User: The target is a peroxiredoxin from Sphaerotilaceae, possibly one domain of it: MKTGPRISLGRRRAAAWTCALPWVLGVRRVQAAPTVIGQSVPWPTIRLLDGRTVVAEQLRGRALVVTFFATDCGYCQRHNQRLDRLARTSGALPLTVLGAALDRDVVPVEAYLARQGYTFPVTMDAAPLRAVLTARRSYPLTCVIDRQGVLREVIPGEMAEDDVMGLAKWATT
The binder is a nanobody, numbered sequentially along its chain: QVQLVESGGGLVQAGGSLRLSCAASGFDLRLQNVYWYRQAPGKEREWVAAIFSKGGLTEYADSVKGRFTISRDNAKNTVYLQMNSLKPEDTAVYYCYVRDAKSYWGQGTQVTVSA
The structures are modelled, and whether a mutation raises, lowers or preserves binding is likewise judged by computation, not measured. What is the expected affinity change for the N33Y, S53F, Y97V variant, with one mutation in each CDR?

Expert: A large decrease is predicted, so the starting design stays the incumbent. There, the nanobody's Asn33 hydrogen-bonds to target Asp125, Ser53 only grazes target Arg47, and Tyr97 packs against target Val106 and Val107 while hydrogen-bonding to target Glu110. With the variant, the model finds no binding arrangement it can trust. Valine cannot make Tyr97's side-chain hydrogen bond, which may contribute, but the three mutations came together and the blame can't be divided.

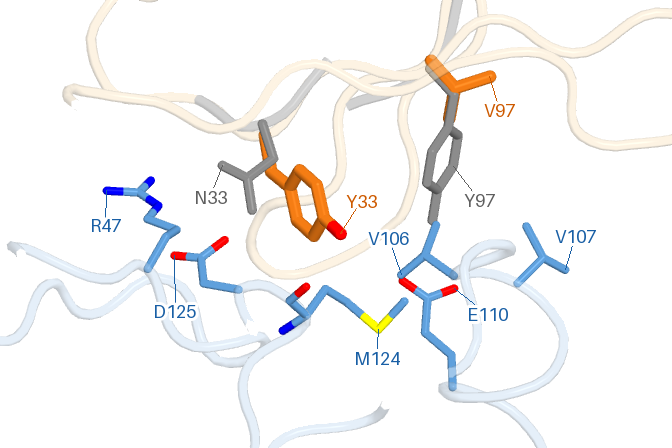
N33Y and Y97V near target residues Arg47, Val106, Val107, Glu110, Met124 and Asp125, with old side chains in gray, new ones in orange and the target's residues in blue. In every panel, a dashed line is a polar contact in that particular model; the text counts only contacts that most of the models share.

User: Does S103L, late in CDR3, leave the target bound more firmly than the incumbent does?

Expert: No, far less firmly, by prediction. Ser103 makes only slight contact with target Glu110, yet replacing it costs the model its confidence in any pose. A likely reason is polarity: leucine puts a bulky, greasy side chain beside a charged glutamate. The incumbent is unchanged.

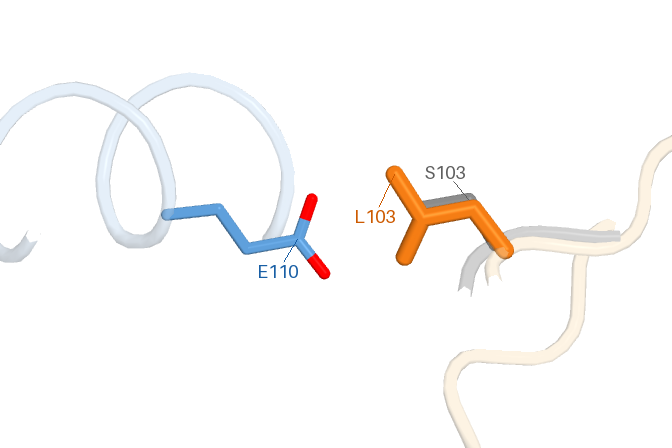
S103L beside target residue Glu110.

User: Is G55S, D100S, S103D an upgrade over the incumbent? That is one mutation in CDR2 and two in CDR3.

Expert: No, it's predicted to be a steep downgrade, again without a dependable pose. In the incumbent, Gly55 has no steady contact with the target, Asp100 forms a salt bridge with target Arg47, and Ser103 lightly touches target Glu110. Serine at 100 carries no charge to pair with the arginine, and aspartate at 103 brings a negative charge towards a glutamate. Either could plausibly hurt, but the variant doesn't separate them. The starting design remains the incumbent.

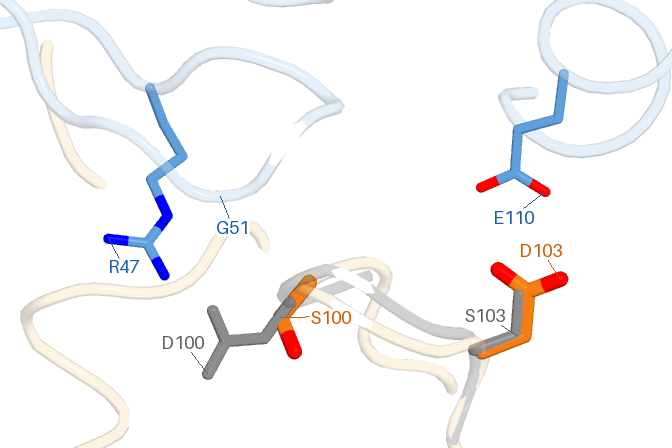
D100S and S103D near target residues Arg47, Gly51 and Glu110.

User: What is the expected affinity change for F52I, a single mutation in CDR2?

Expert: A large decrease. The nanobody's Phe52 has only marginal contact with target Met124 and Asp125, but with isoleucine there the model no longer settles on a credible pose. Contacts that slight don't explain so big a predicted loss. The incumbent keeps Phe52.

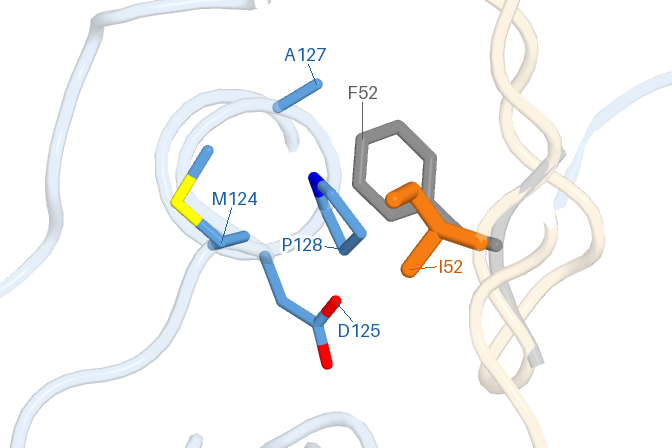
F52I near target residues Met124, Asp125, Ala127 and Pro128.

User: Tyr97 was part of the first variant. Does Y97R alone leave the target bound more firmly than the incumbent does?

Expert: No, much less firmly, according to the model. Tyr97 lies against target Val106 and Val107 and hydrogen-bonds to target Glu110. Arginine could in principle pair with that glutamate, yet no reliable pose emerges. This suggests that a favorable charge doesn't make up for losing the aromatic ring beside the two valines. The incumbent stands.

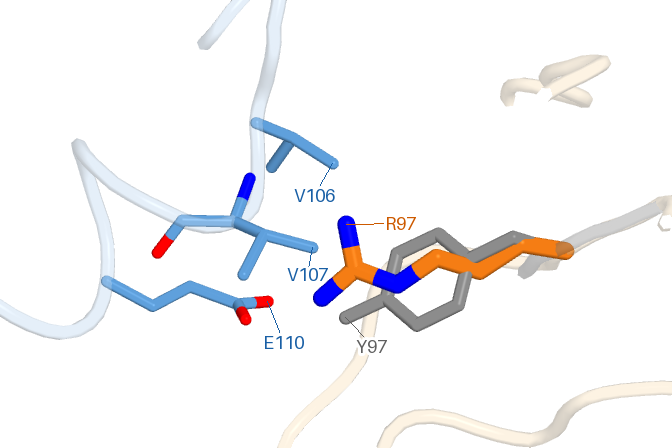
Y97R near target residues Val106, Val107 and Glu110.

User: Is R99Y, also in CDR3, an upgrade over the incumbent?

Expert: No, it's a severe downgrade by prediction. The side chain of Arg99 forms a salt bridge with target Glu110, packs on it, and hydrogen-bonds to the backbone of target Leu49. Tyrosine has no positive charge for that salt bridge, which probably matters here, and the variant yields no trustworthy pose. The incumbent keeps Arg99.

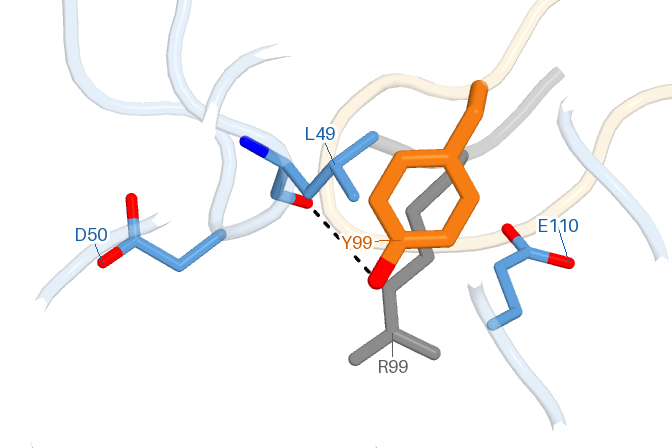
R99Y near target residues Leu49, Asp50 and Glu110.

User: What is the expected affinity change for Q32L, F52I, K54E, which mutates CDR1 once and CDR2 twice?

Expert: A large increase, so this variant becomes the incumbent. The direct contacts hardly change: position 32 still just touches target Arg47, position 52 still grazes target Asp125, and position 54 still packs on target Thr45. Elsewhere, the nanobody's Ser103 gains a hydrogen bond to target Glu110. Glutamate may suit a neighborhood that includes target Arg47 better than lysine does, but that is only an inference. F52I failed alone, so its effect seems to depend on its companions, and the gain can't be assigned to any one mutation.

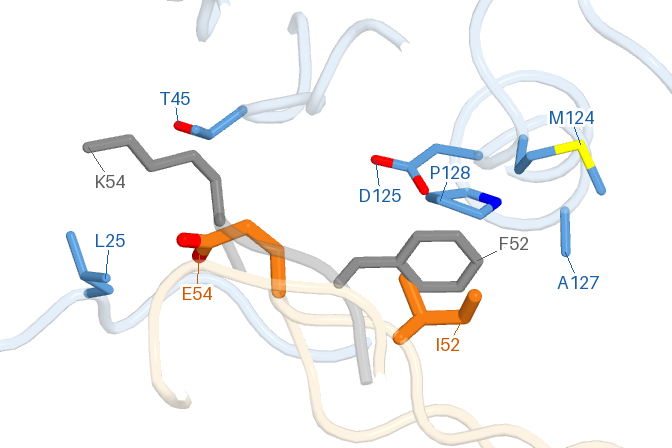
F52I and K54E near target residues Leu25, Thr45, Met124, Asp125, Ala127 and Pro128.

User: On that new incumbent, does G55Q in CDR2 leave the target bound more firmly?

Expert: No, just about as firmly, by prediction. Gly55 has no steady target contact, and Gln55 adds only faint touches to target Pro44 and Pro128. Such marginal contacts would be expected to add little. The incumbent keeps its glycine.

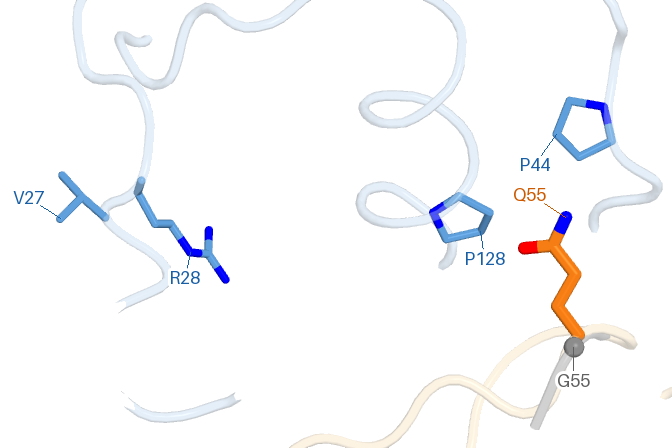
G55Q near target residues Val27, Arg28, Pro44 and Pro128.

User: Is L57Y, at the far end of CDR2, an upgrade over the incumbent?

Expert: Yes, it's a predicted upgrade, a plain one, and it is carried forward. Leu57 already packs on target Ala127 and Pro128, and Tyr57 keeps both contacts. The nanobody's neighboring Ile52 now also packs on target Asp125. A larger, aromatic side chain probably covers this alanine–proline surface better than leucine does.

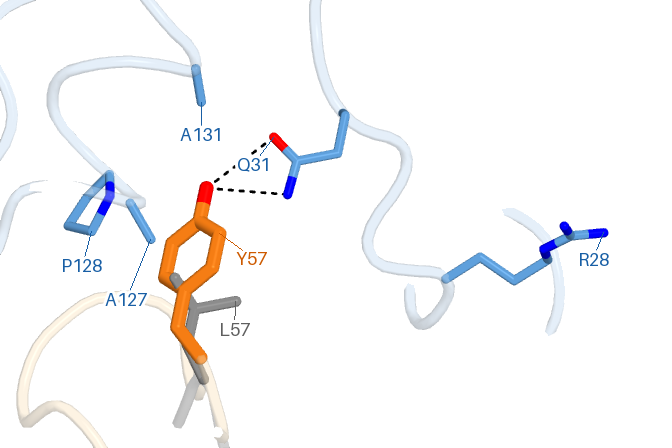
L57Y near target residues Arg28, Gln31, Ala127, Pro128 and Ala131.

User: What is the expected affinity change for E54K, D100R, A101P, with the first in CDR2 and the others in CDR3?

Expert: A large decrease, with no pose the model can stand behind. In the incumbent, Glu54 packs on target Pro44 and Thr45, Asp100 forms a salt bridge with target Arg47, and Ala101 lightly touches target Leu49, Asp50 and Gly51. D100R would replace that attraction with two like charges, a plausible cause, though the other two mutations may share it. The incumbent is unchanged.

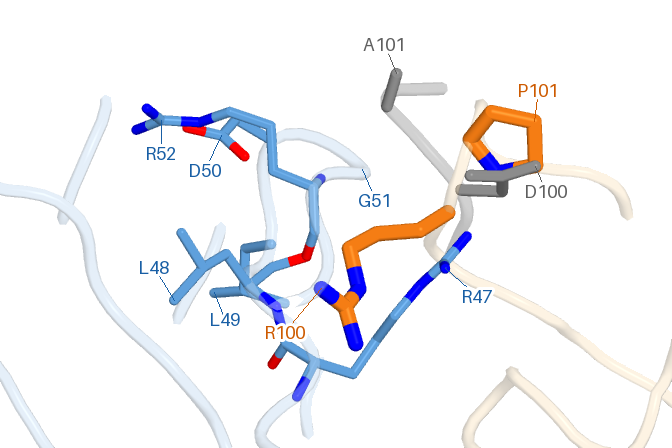
D100R and A101P near target residues Arg47, Leu48, Leu49, Asp50, Gly51 and Arg52.

User: Back to Tyr97: does Y97Q leave the target bound more firmly than the incumbent does?

Expert: No, far less firmly, as modelled. Glutamine is polar and can hydrogen-bond, but it has no aromatic ring to set against target Val106 and Val107. That loss is the likelier problem, since target Glu110 could still find a polar partner. The pose can't be trusted, and Tyr97 stays in the incumbent.

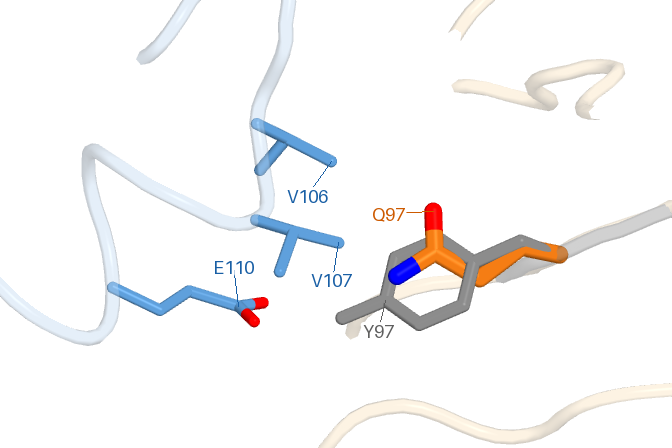
Y97Q near target residues Val106, Val107 and Glu110.

User: Is E59D, A101F, S103A an upgrade over the incumbent? It mutates CDR2 once and CDR3 twice.

Expert: No, it's predicted to be a major downgrade. The nanobody shifts on the target, and all three mutated positions lose steady contact. Before, Glu59 packed on target Arg104, Ala101 brushed target Leu49, Asp50 and Gly51, and Ser103 hydrogen-bonded to target Glu110. Tyr57 also loses its packing on target Ala127, and Tyr97 its packing on target Val107. Alanine can't replace the serine's side-chain hydrogen bond, and phenylalanine may be too bulky at 101, but the combination hides which matters more. The incumbent holds.

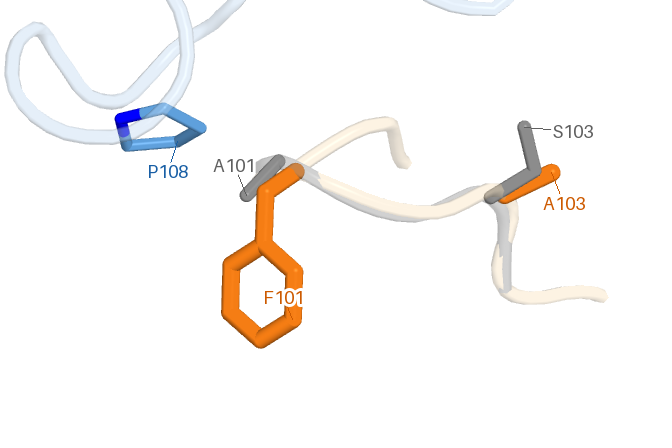
A101F and S103A near target residue Pro108, with the earlier binder overlaid.

User: What is the expected affinity change for L31F in CDR1?

Expert: None to speak of. Leu31 only skims target Arg47, and Phe31 does the same. With so little contact before or after, the larger aromatic side chain apparently has little to gain. The incumbent keeps Leu31.

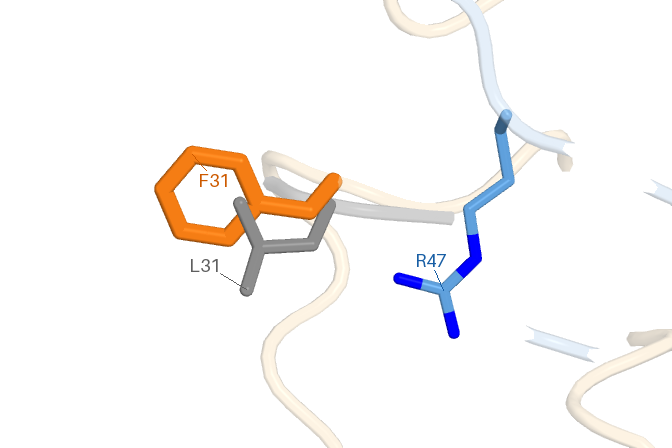
L31F near target residue Arg47.

User: Does L31R, G55N, Y57H, with one mutation in CDR1 and two in CDR2, leave the target bound more firmly than the incumbent does?

Expert: No, much less firmly, by prediction. The binder moves, and none of the three new side chains holds a steady contact. Leu31 had touched target Arg47, Gly55 had touched target Arg29, and Tyr57 had packed on target Ala127 and Pro128. Ile52's packing on target Asp125 and Ser103's hydrogen bond to target Glu110 disappear too. L31R brings a positive charge towards an arginine, which may contribute, but no single mutation can be blamed. The incumbent remains.

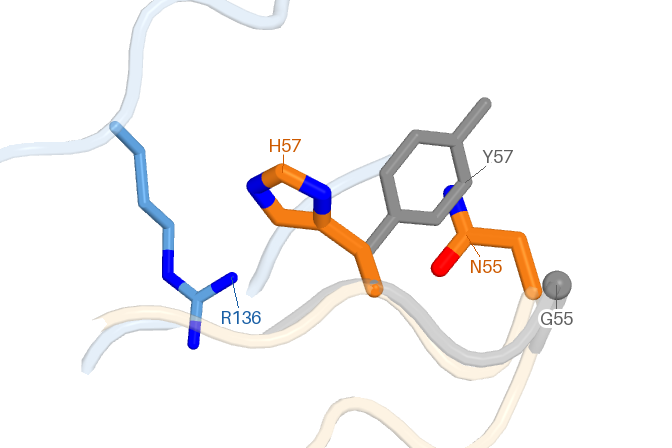
G55N and Y57H near target residue Arg136, with the earlier binder overlaid.

User: Is I52L, E54R, A101Y an upgrade over the incumbent? That is two mutations in CDR2 and one in CDR3.

Expert: No, it's a drastic downgrade in the predictions, with no convincing pose. In the incumbent, Ile52 packs on target Asp125 and Pro128, Glu54 packs on target Pro44 and Thr45, and Ala101 lightly touches target Leu49, Asp50 and Gly51. E54R reverses a charge not far from target Arg47, a possible cause, but the three effects can't be separated. The incumbent is kept.

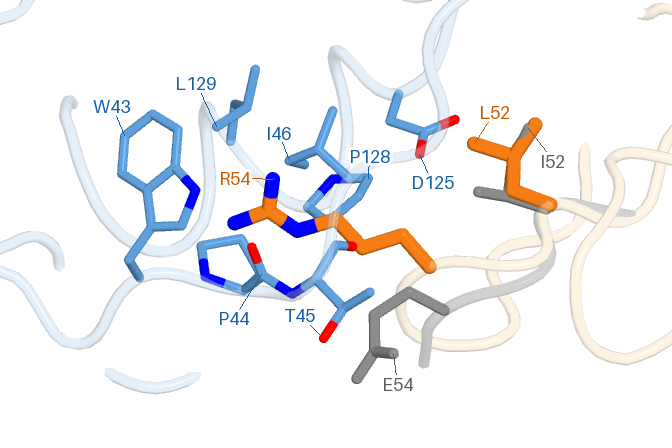
I52L and E54R near target residues Trp43, Pro44, Thr45, Ile46, Asp125, Pro128 and Leu129.

User: Which design is best overall?

Expert: The incumbent carrying Q32L, F52I, K54E and L57Y, predicted to bind far better than the starting design: QVQLVESGGGLVQAGGSLRLSCAASGFDLRLLNVYWYRQAPGKEREWVAAIISEGGYTEYADSVKGRFTISRDNAKNTVYLQMNSLKPEDTAVYYCYVRDAKSYWGQGTQVTVSA

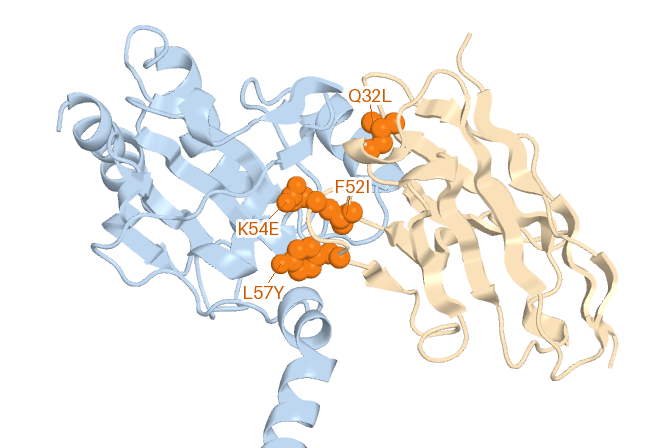
The whole complex, with the target in pale blue, the binder in pale orange and the side chains that differ from the start as orange spheres.

User: What does this target want from a binder?

Expert: The predictions favor a CDR3 that answers the target's charges. Position 97 needs tyrosine, whose ring packs on target Val106 and Val107 and which also hydrogen-bonds to target Glu110; valine (in a combination), arginine and glutamine all fare far worse. Position 99 favors arginine, to pair with Glu110. Position 100 favors aspartate, to pair with target Arg47, though its replacements were only tried in combinations. Position 103 suits a small, polar, uncharged side chain: leucine fails alone, while aspartate and alanine fail in company. Alanine looks safest at 101, where proline, phenylalanine and tyrosine all appear in losing combinations.

In CDR2, tyrosine at 57 suits target Ala127 and Pro128. Glutamate at 54 is favored over lysine or arginine, though never tested alone. Isoleucine at 52 works in the final design but not by itself in the starting one, so that position should be judged in context. Positions 31 and 55 have little to offer: one single mutation at each changes almost nothing.

Target Arg104 is met by Glu59, Asp62, Trp47 and the backbone of Tyr60, so acidic side chains make sense there. Asn33, Tyr35, Tyr37 and Trp105 complete the modelled interface and are sensible to keep, though apart from Asn33, mutated once in a combination, they are untested. Above all, avoid placing positive charge near Arg47, negative charge near Glu110, or anything but tyrosine at 97.